Designing a nanobody against a probable Fe(2+)-trafficking protein

This site on a probable Fe(2+)-trafficking protein from Myxococcota poses a mixed chemical problem. Its helices and loops place leucines and tryptophans beside charged side chains and exposed backbone, so a binder must cover greasy surface while satisfying polar groups that would otherwise bond to water.

Target sequence: MARNVTCIKLGREAEGLEKPPFKGDLGQRVFDNVSKDAWRMWLEHSKMLINEYRLDLTSEQGQRIWMTELEKYFWGDGSELPPEFQPKG

Starting nanobody: QVQLVESGGGLVQAGGTLKLSCAASGSISSDYDMAWYRQAPGKQRELVASINSDGRTRYADSVKGRFTISKDNAENTLYLRMNSLKPEDTAVYYCKALRLSDLRMNQYWGQGTQVTVSS

Here is the predicted structure of the unmutated complex.
């Protein structure tokens, strides 16, 4: 019934999503490696990004930015210089 | 599930006005971001206008000042009022709805309505 994944964010087995959250390779990668709980954490994080960057998810550019940040959230490293070093992209 | 059906397209002379409607069979709550896209023959589909769940609107530069997007949550309907139409506005116009949920990104498209602007 419910499926488990080895969740990359939580570092343990946890209940996975029932379907990929969106189509494409990244959506499949999330489906394979991200639990429901980690997905919810991303959604909360992404609300701040949407507001901060004024993203329009109905647009292709808005979704591309959102998916790029999603990929950084789960598989990017947080070893980039702290935000206070350079606020500009 | 949400089904989107566009209407109000047709043939109009340049300088004319049309109002497109997009009726939803499900509830379009205030949580949905909505948009109009268009696709002319041989061209890529392009965003025309969007209205976010918070009411913020955006327009492609080519239609800014001529088109107005709005939605009526009580009627479950998205609108596009198109003034000062030009032949380059000729395209099939599509309605799009999007909502993020705690399980997935839900996206829906309508079947499209043809707009033809004659010179």
């Amino acid at each position: 019934m419910a499926r488990n994944v080895t969740c990359i964010k939580l570092g343990r087995e946890a209940e996975g999503l029932e379907k990929p959250p969106f189509k494409g390779d990244l959506g499949q990668r999330v489906f394979d490696n991200v639990s429901k709980d980690a997905w919810r954490m991303w959604l909360e994080h992404s609300k701040m990004l949407i507001n901060e960057y004024r993203l329009d998810l109905t647009s292709e550019q808005g979704q591309r930015i959102w998916m790029t940040e999603l990929e950084k959230y789960f598989w990017g490293d947080g070893s980039e210089l702290p935000p206070e070093f350079q606020p500009k992209g | 599930q949400v089904q989107l059906v566009e209407s109000g397209g047709g043939l109009v002379q340049a300088g004319g006005t049309l109002k497109l409607s997009c009726a939803a069979s499900g509830s379009i709550s205030s949580d949905y971001d909505m948009a109009w896209y268009r696709q002319a023959p041989g061209k890529q589909r392009e965003l025309v206008a969007s209205i976010n769940s918070d009411g913020r609107t955006r327009y492609a530069d080519s239609v800014k000042g001529r088109f107005t997007i709005s939605k009526d949550n009580a009627e479950n309907t998205l609108y596009l009022r198109m003034n000062s139409l030009k032949p380059e506005d000729t395209a099939v116009y599509y309605c799009k709805a999007l909502r993020l949920s705690d399980l997935r990104m839900n996206q829906y498209w309508g079947q499209g309505t043809q707009v033809t602007v004659s010179s």

All structures and binding effects described here come from computation rather than experiment. Numbering is sequential along each chain and follows no antibody scheme. Mutations are always in the binder, either in its framework or in its recognition loops, CDR1 to CDR3. Each variant is made from, and compared with, the working design, meaning the best so far.

1. Problem: D33 in CDR1 grazes target L57 and T58, while R56 in CDR2 rests against the like-charged target R54. How does D33G+R56F fare? Solution: It scores below the starting design. F56 still meets R54, but G33 only brushes T58, and contacts from binder L47 to target S59 and binder R58 to target D56 disappear. These losses may outweigh any relief of repulsion, though neither mutation can be blamed alone.

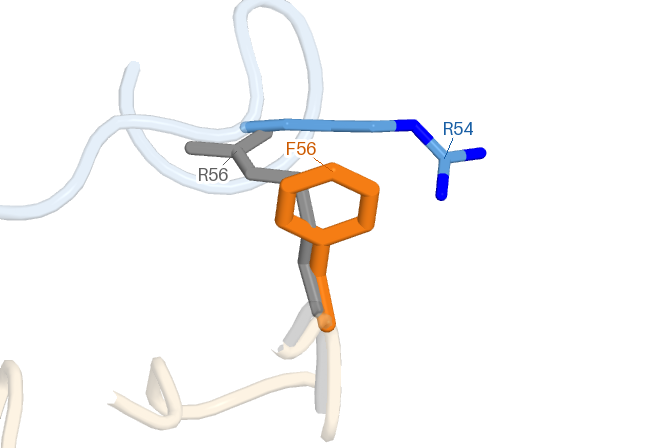
R56F beside target R54, with the old binder laid onto the new pose, the old side chain gray, the new one orange and the target residue blue. These views use one predicted model apiece and draw its polar contacts as dashes; the text counts only contacts that most of the models share.

2. Problem: R58 in CDR2 lies against target R54 and D56 and hydrogen-bonds to the R54 backbone. K96 in CDR3 bonds to the backbone of target T58. What follows from R58W+K96L? Solution: The pair is predicted to diminish binding, and the complex cannot be modelled reliably. Losing cationic donors suited to backbone carbonyls is a plausible cause.

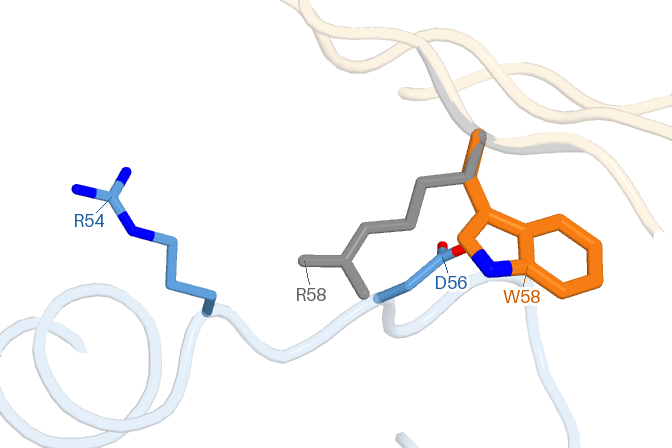
R58W near target R54 and D56, with the variant laid onto the earlier design's pose.

3. Problem: L98 in CDR3 sits against target L57. What does L98Q do? Solution: It is expected to reduce affinity sharply. No dependable binding geometry emerges, perhaps because a polar amide gives up water beside the target leucine without gaining a hydrogen-bond partner.

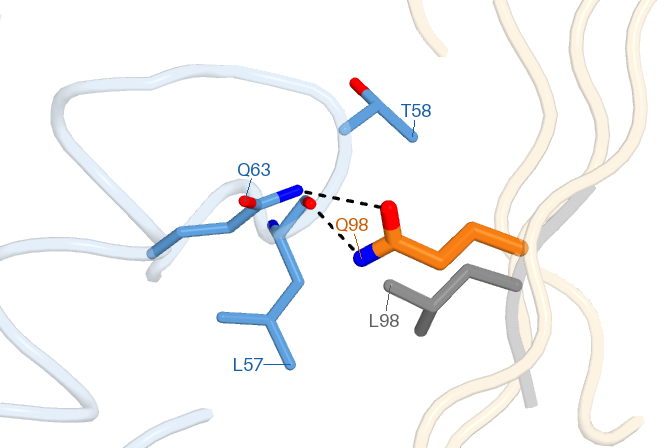
L98Q with target L57, T58 and Q63.

4. Problem: Q107 in CDR3 hydrogen-bonds to target Q63. How does the shorter amide of Q107N compare? Solution: It scores below the working design. The bond survives, but binder R58 no longer leans on target R54. A shorter reach may force a small shift across the interface.

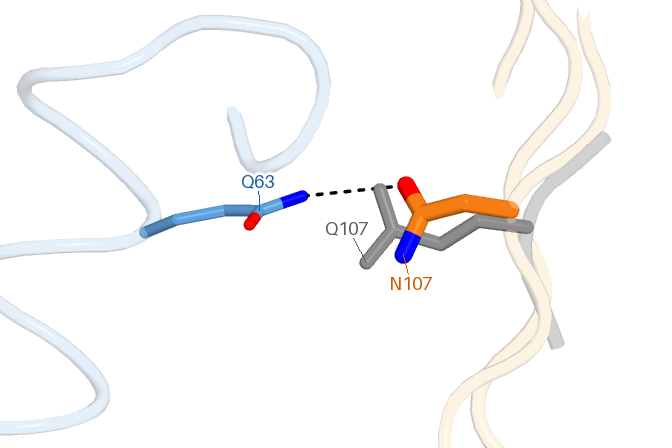
Q107N with target Q63.

5. Problem: S50 in CDR2 hydrogen-bonds to target D56. What is the effect of S50G? Solution: It is predicted to be harmful, and the binder's placement becomes uncertain. Glycine has no hydroxyl to offer the aspartate and also loosens the backbone, either of which could account for the loss.

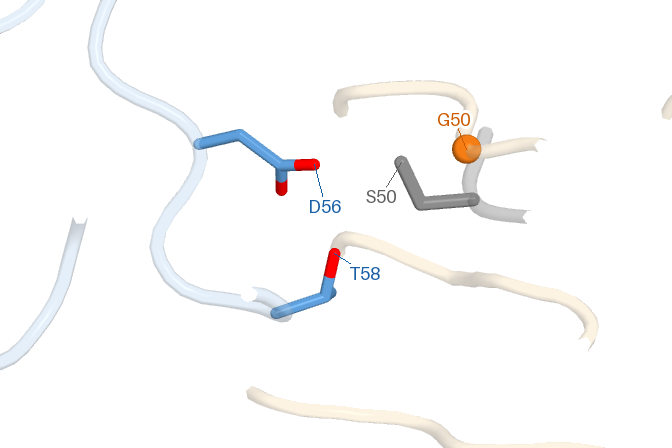
S50G with target D56 and T58.

6. Problem: L98P puts proline in place of the CDR3 leucine that contacts target L57. How does this variant score? Solution: It falls far below the working design and yields no trustworthy model of the complex. Although nonpolar, proline restricts the backbone and removes its NH, which probably distorts the base of the loop.

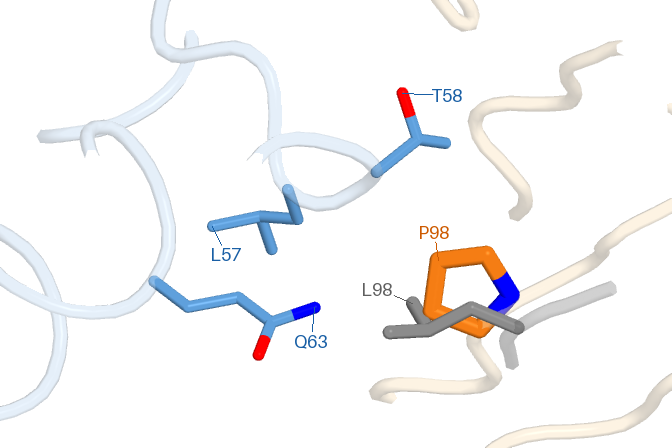
L98P with target L57, T58 and Q63.

7. Problem: A35 in CDR1 touches target T58. What happens with A35Y? Solution: Predicted binding is greatly diminished, with no settled position for the binder. The threonine likely sits so close that there is room for a methyl group but not an aromatic ring.

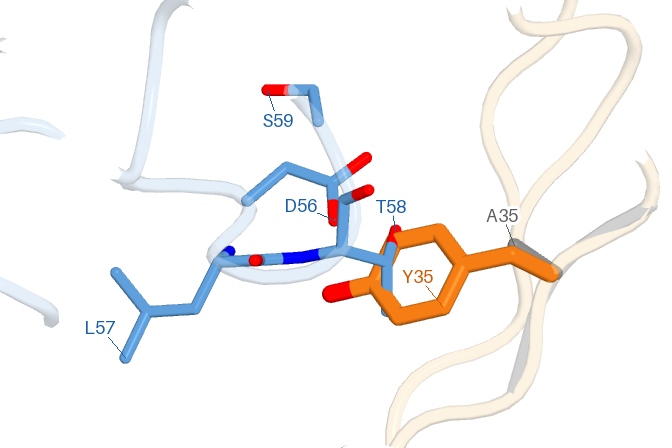
A35Y near target D56, L57, T58 and S59, with the variant laid onto the earlier design's pose.

8. Problem: L103 in CDR3 makes glancing contact with target L17, P21, K36 and W39. What does L103E do? Solution: It is predicted to boost binding greatly and joins the working design. E103 only skims L17, P21 and W39, so its contacts do not explain the gain. Glutamate may suit a partly exposed position better than leucine, particularly with positive target K36 and R40 nearby.

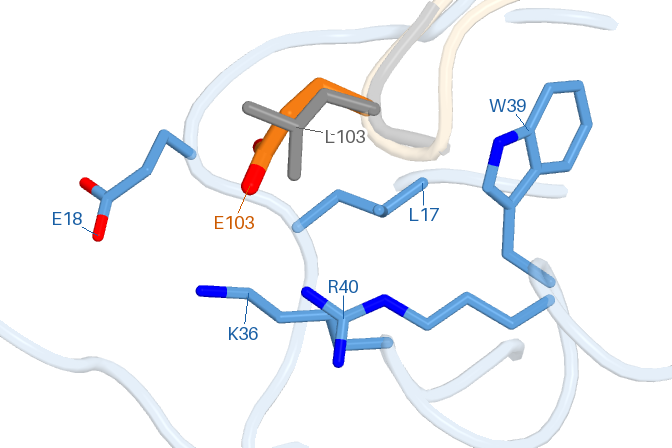
L103E with target L17, E18, K36, W39 and R40.

9. Problem: With E103 in place, Q107 in CDR3 still hydrogen-bonds to target Q63. How does Q107N fare in this background? Solution: It is again expected to reduce affinity. N107 keeps the bond, and binder M105 even gains contact with target F22. The contacts give no clear reason, though glutamine's extra length may allow better bond geometry.

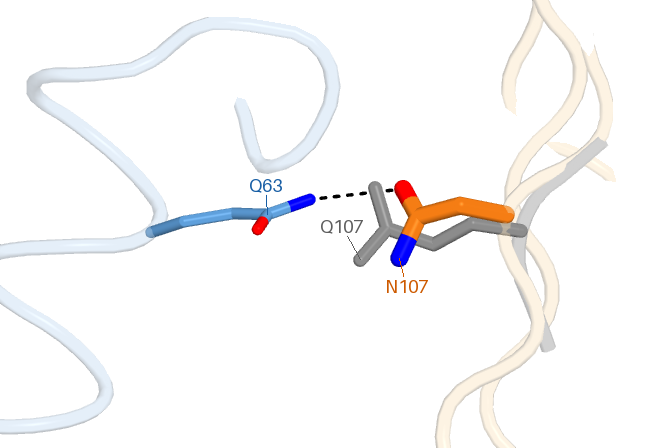
Q107N beside target Q63.

10. Problem: M34 in CDR1 brushes target T58, and S101 in CDR3 lightly touches target W39 and L43. What comes of M34N+S101Y? Solution: The pair is predicted to be very harmful, leaving the binding mode unresolved. This methionine usually points into a nanobody's core, where asparagine could be destabilizing, while tyrosine might disturb CDR3. Their effects cannot be separated here.

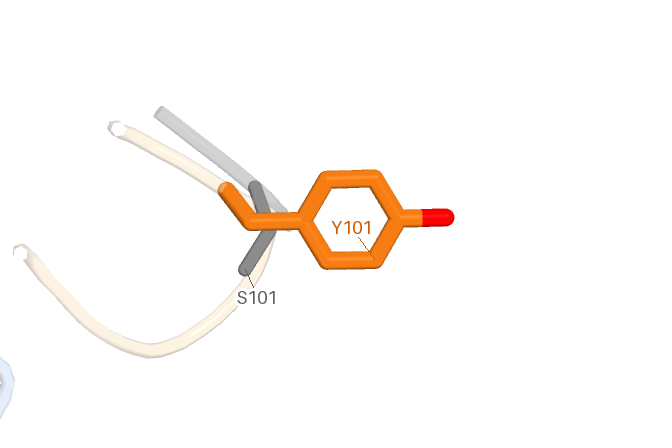
S101Y, with no target residue close enough to be drawn.

11. Problem: In the working design's CDR3, L98 contacts target L57, and D102 rests against target R40 in a salt bridge. How does L98I+D102G compare? Solution: It scores below the working design. I98 reaches both L57 and T58 of the target, but G102 merely grazes L17, W39, R40 and L43, and binder M105 loses contact with target Q63. The missing salt bridge is a likely cause, although D102G is not tested alone.

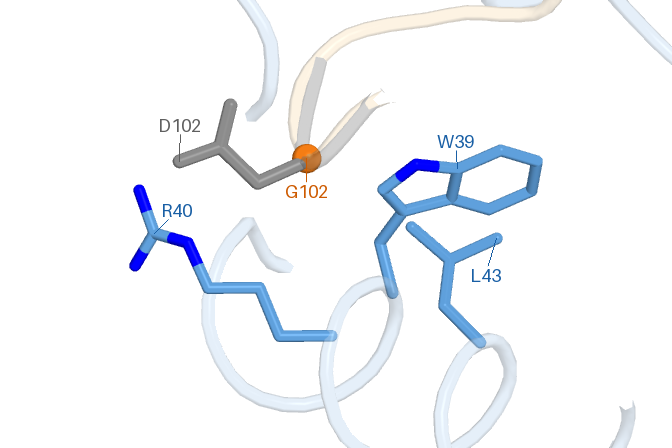
D102G with target W39, R40 and L43.

12. Problem: Binder R58 and K96 hydrogen-bond to the target backbone at R54 and T58 respectively, and R58 also touches target D56. What does R58Y+K96T do? Solution: Expected affinity drops steeply, and no reliable complex is found. Both new side chains carry hydroxyls, but these probably cannot reproduce the charge and flexible reach of arginine and lysine.

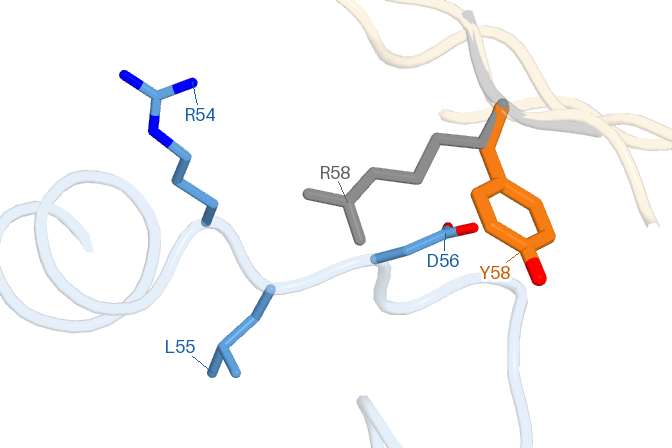
R58Y near target R54, L55 and D56, with the variant laid onto the earlier design's pose.

13. Problem: S101 in CDR3 has only marginal contact with target W39 and L43. What is the effect of S101M? Solution: It is predicted to diminish binding severely. M101 grazes the same residues, and binder E103 gains contact with target L17, but binder D102 loses its close fit against target R40. A larger side chain may reshape the loop at its neighbor's expense.

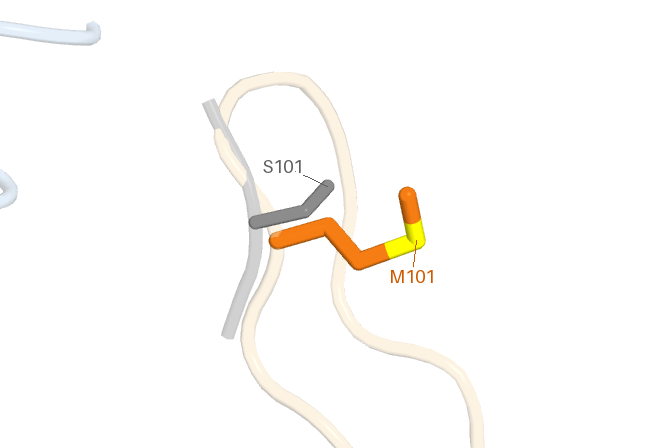
S101M, with no target residue near enough to appear.

14. Problem: L98 in CDR3 still lies against target L57. How does L98Q fare now that the binder carries E103? Solution: It scores far below the working design, again without a credible binding geometry. The same result in both backgrounds suggests that this position needs a nonpolar side chain.

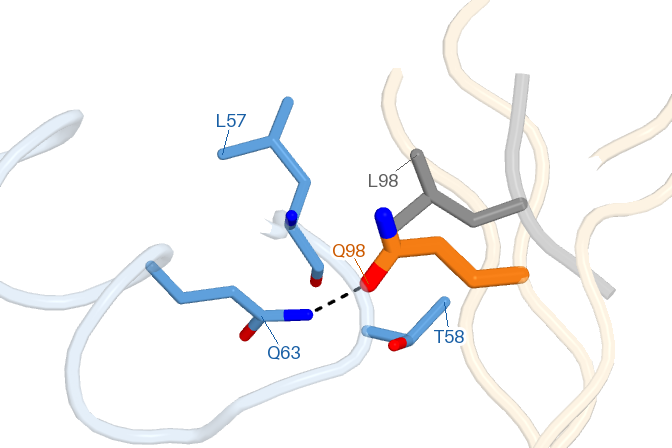
L98Q beside target L57, T58 and Q63.

15. Problem: L98 contacts target L57, while R104, also in CDR3, rests on target P21 near the like-charged target K19. What follows from L98V+R104G? Solution: The pair is expected to enhance affinity, and both mutations are carried forward. V98 fits against target L57 and T58, while G104 only skims target P21 and W39. Valine may preserve the hydrophobic fit while glycine removes repulsion, but the credit cannot be assigned to either.

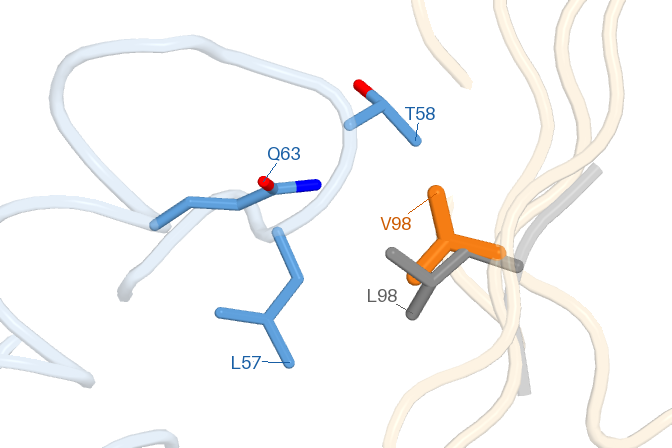
L98V with target L57, T58 and Q63.

16. Problem: In CDR3, K96 hydrogen-bonds to the backbone of target T58, and the backbone of S101 now bonds to target W39. How does K96Y+S101Q score? Solution: It comes in below the working design. Y96 lies against T58 and bonds to target Q63, Q101 keeps the W39 bond, and binder S50 gains contact with T58. The new contacts may not repay the loss of lysine's bond, or glutamine may be too large at 101.

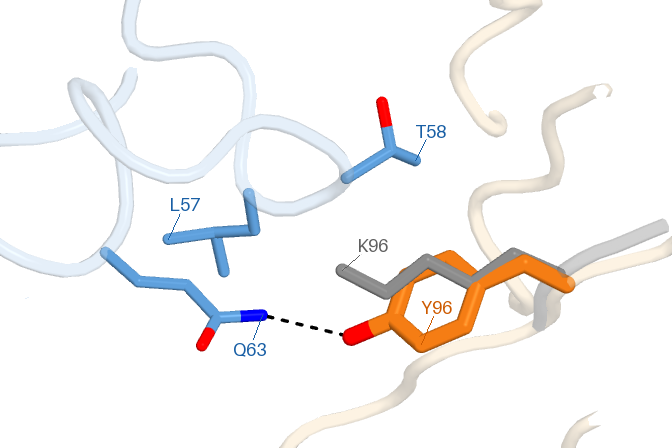
K96Y with target L57, T58 and Q63.

17. Problem: D33 in CDR1 sits at the fringe of target L57 and T58. What does D33G do alone? Solution: It is predicted to be harmless but no real help, and is not kept. G33 brushes only T58, while binder R58 trades its bond to the target R54 backbone for a salt bridge with target D56. The exchange may be roughly even, and D33 itself seems to contribute little.

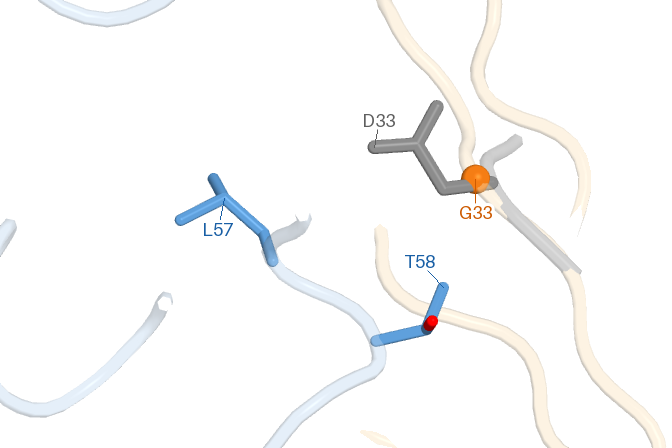
D33G with target L57 and T58.

18. Problem: S30 in CDR1 has no lasting contact with the target, and R56 in CDR2 lies against the like-charged target R54. What comes of S30D+R56F? Solution: It scores about level with the working design, which stays unchanged. D30 finds no steady partner, and F56 maintains contact with R54. The loss in variant 1 may therefore reflect that particular combination or its earlier background.

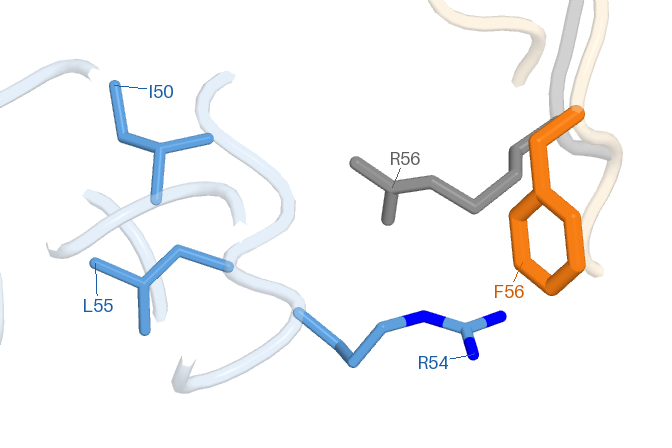
R56F with target I50, R54 and L55.

19. Problem: L100 in CDR3 nestles against target L43 and W66. What is the effect of L100F? Solution: It is expected to reduce affinity greatly. F100 keeps W66 and touches target L57, but loses L43. A rigid, flat ring probably fits this hydrophobic patch less well than branched leucine does.

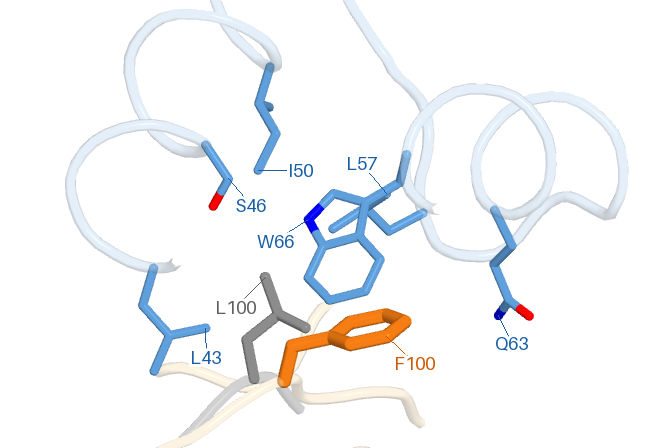
L100F with target L43, S46, I50, L57, Q63 and W66.

The best design overall is variant 15, which carries L98V+L103E+R104G. It scores far above the starting nanobody, and its interface is modelled with confidence.

Final sequence: QVQLVESGGGLVQAGGTLKLSCAASGSISSDYDMAWYRQAPGKQRELVASINSDGRTRYADSVKGRFTISKDNAENTLYLRMNSLKPEDTAVYYCKAVRLSDEGMNQYWGQGTQVTVSS

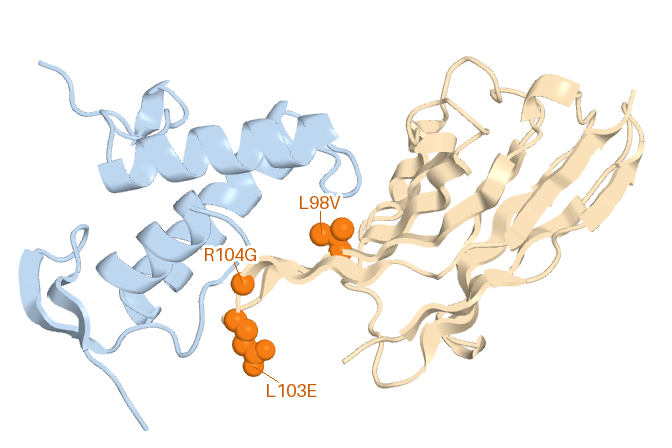
The whole final complex, with the target pale blue, the binder pale orange and the side chains that differ from the start shown as orange spheres.

The predictions favor a binder that grips the target loop from R54 to S59 with well-placed hydrogen bonds. Binder S50 offers a hydroxyl to target D56, while binder Y37, R58 and K96 bond to the loop's backbone. Y37 is never varied, and R58 and K96 are changed only in paired mutations. Beside these bonds, the target appears to want a small residue at binder position 35 and a branched aliphatic one, such as valine or leucine, at 98.

Along the target's helices, the favored binder has leucine at 100 for target L43 and W66, a small serine at 101, aspartate at 102 for target R40 and glutamine at 107 for target Q63. Binder M105, also unvaried, bonds backbone to backbone with target P21 and rests against target Q63 and W66. A more negative CDR3 seems to suit this face: glutamate at 103 gives the clearest predicted gain, and glycine in place of arginine at 104 is favored together with V98.

Binder positions 30, 33 and 56 look tolerant in the final background. The predictions argue against bulk at 35 or 101, glutamine or proline at 98, phenylalanine at 100, a shorter amide at 107, and variants that give up the polar contacts at 50, 58, 96 or 102.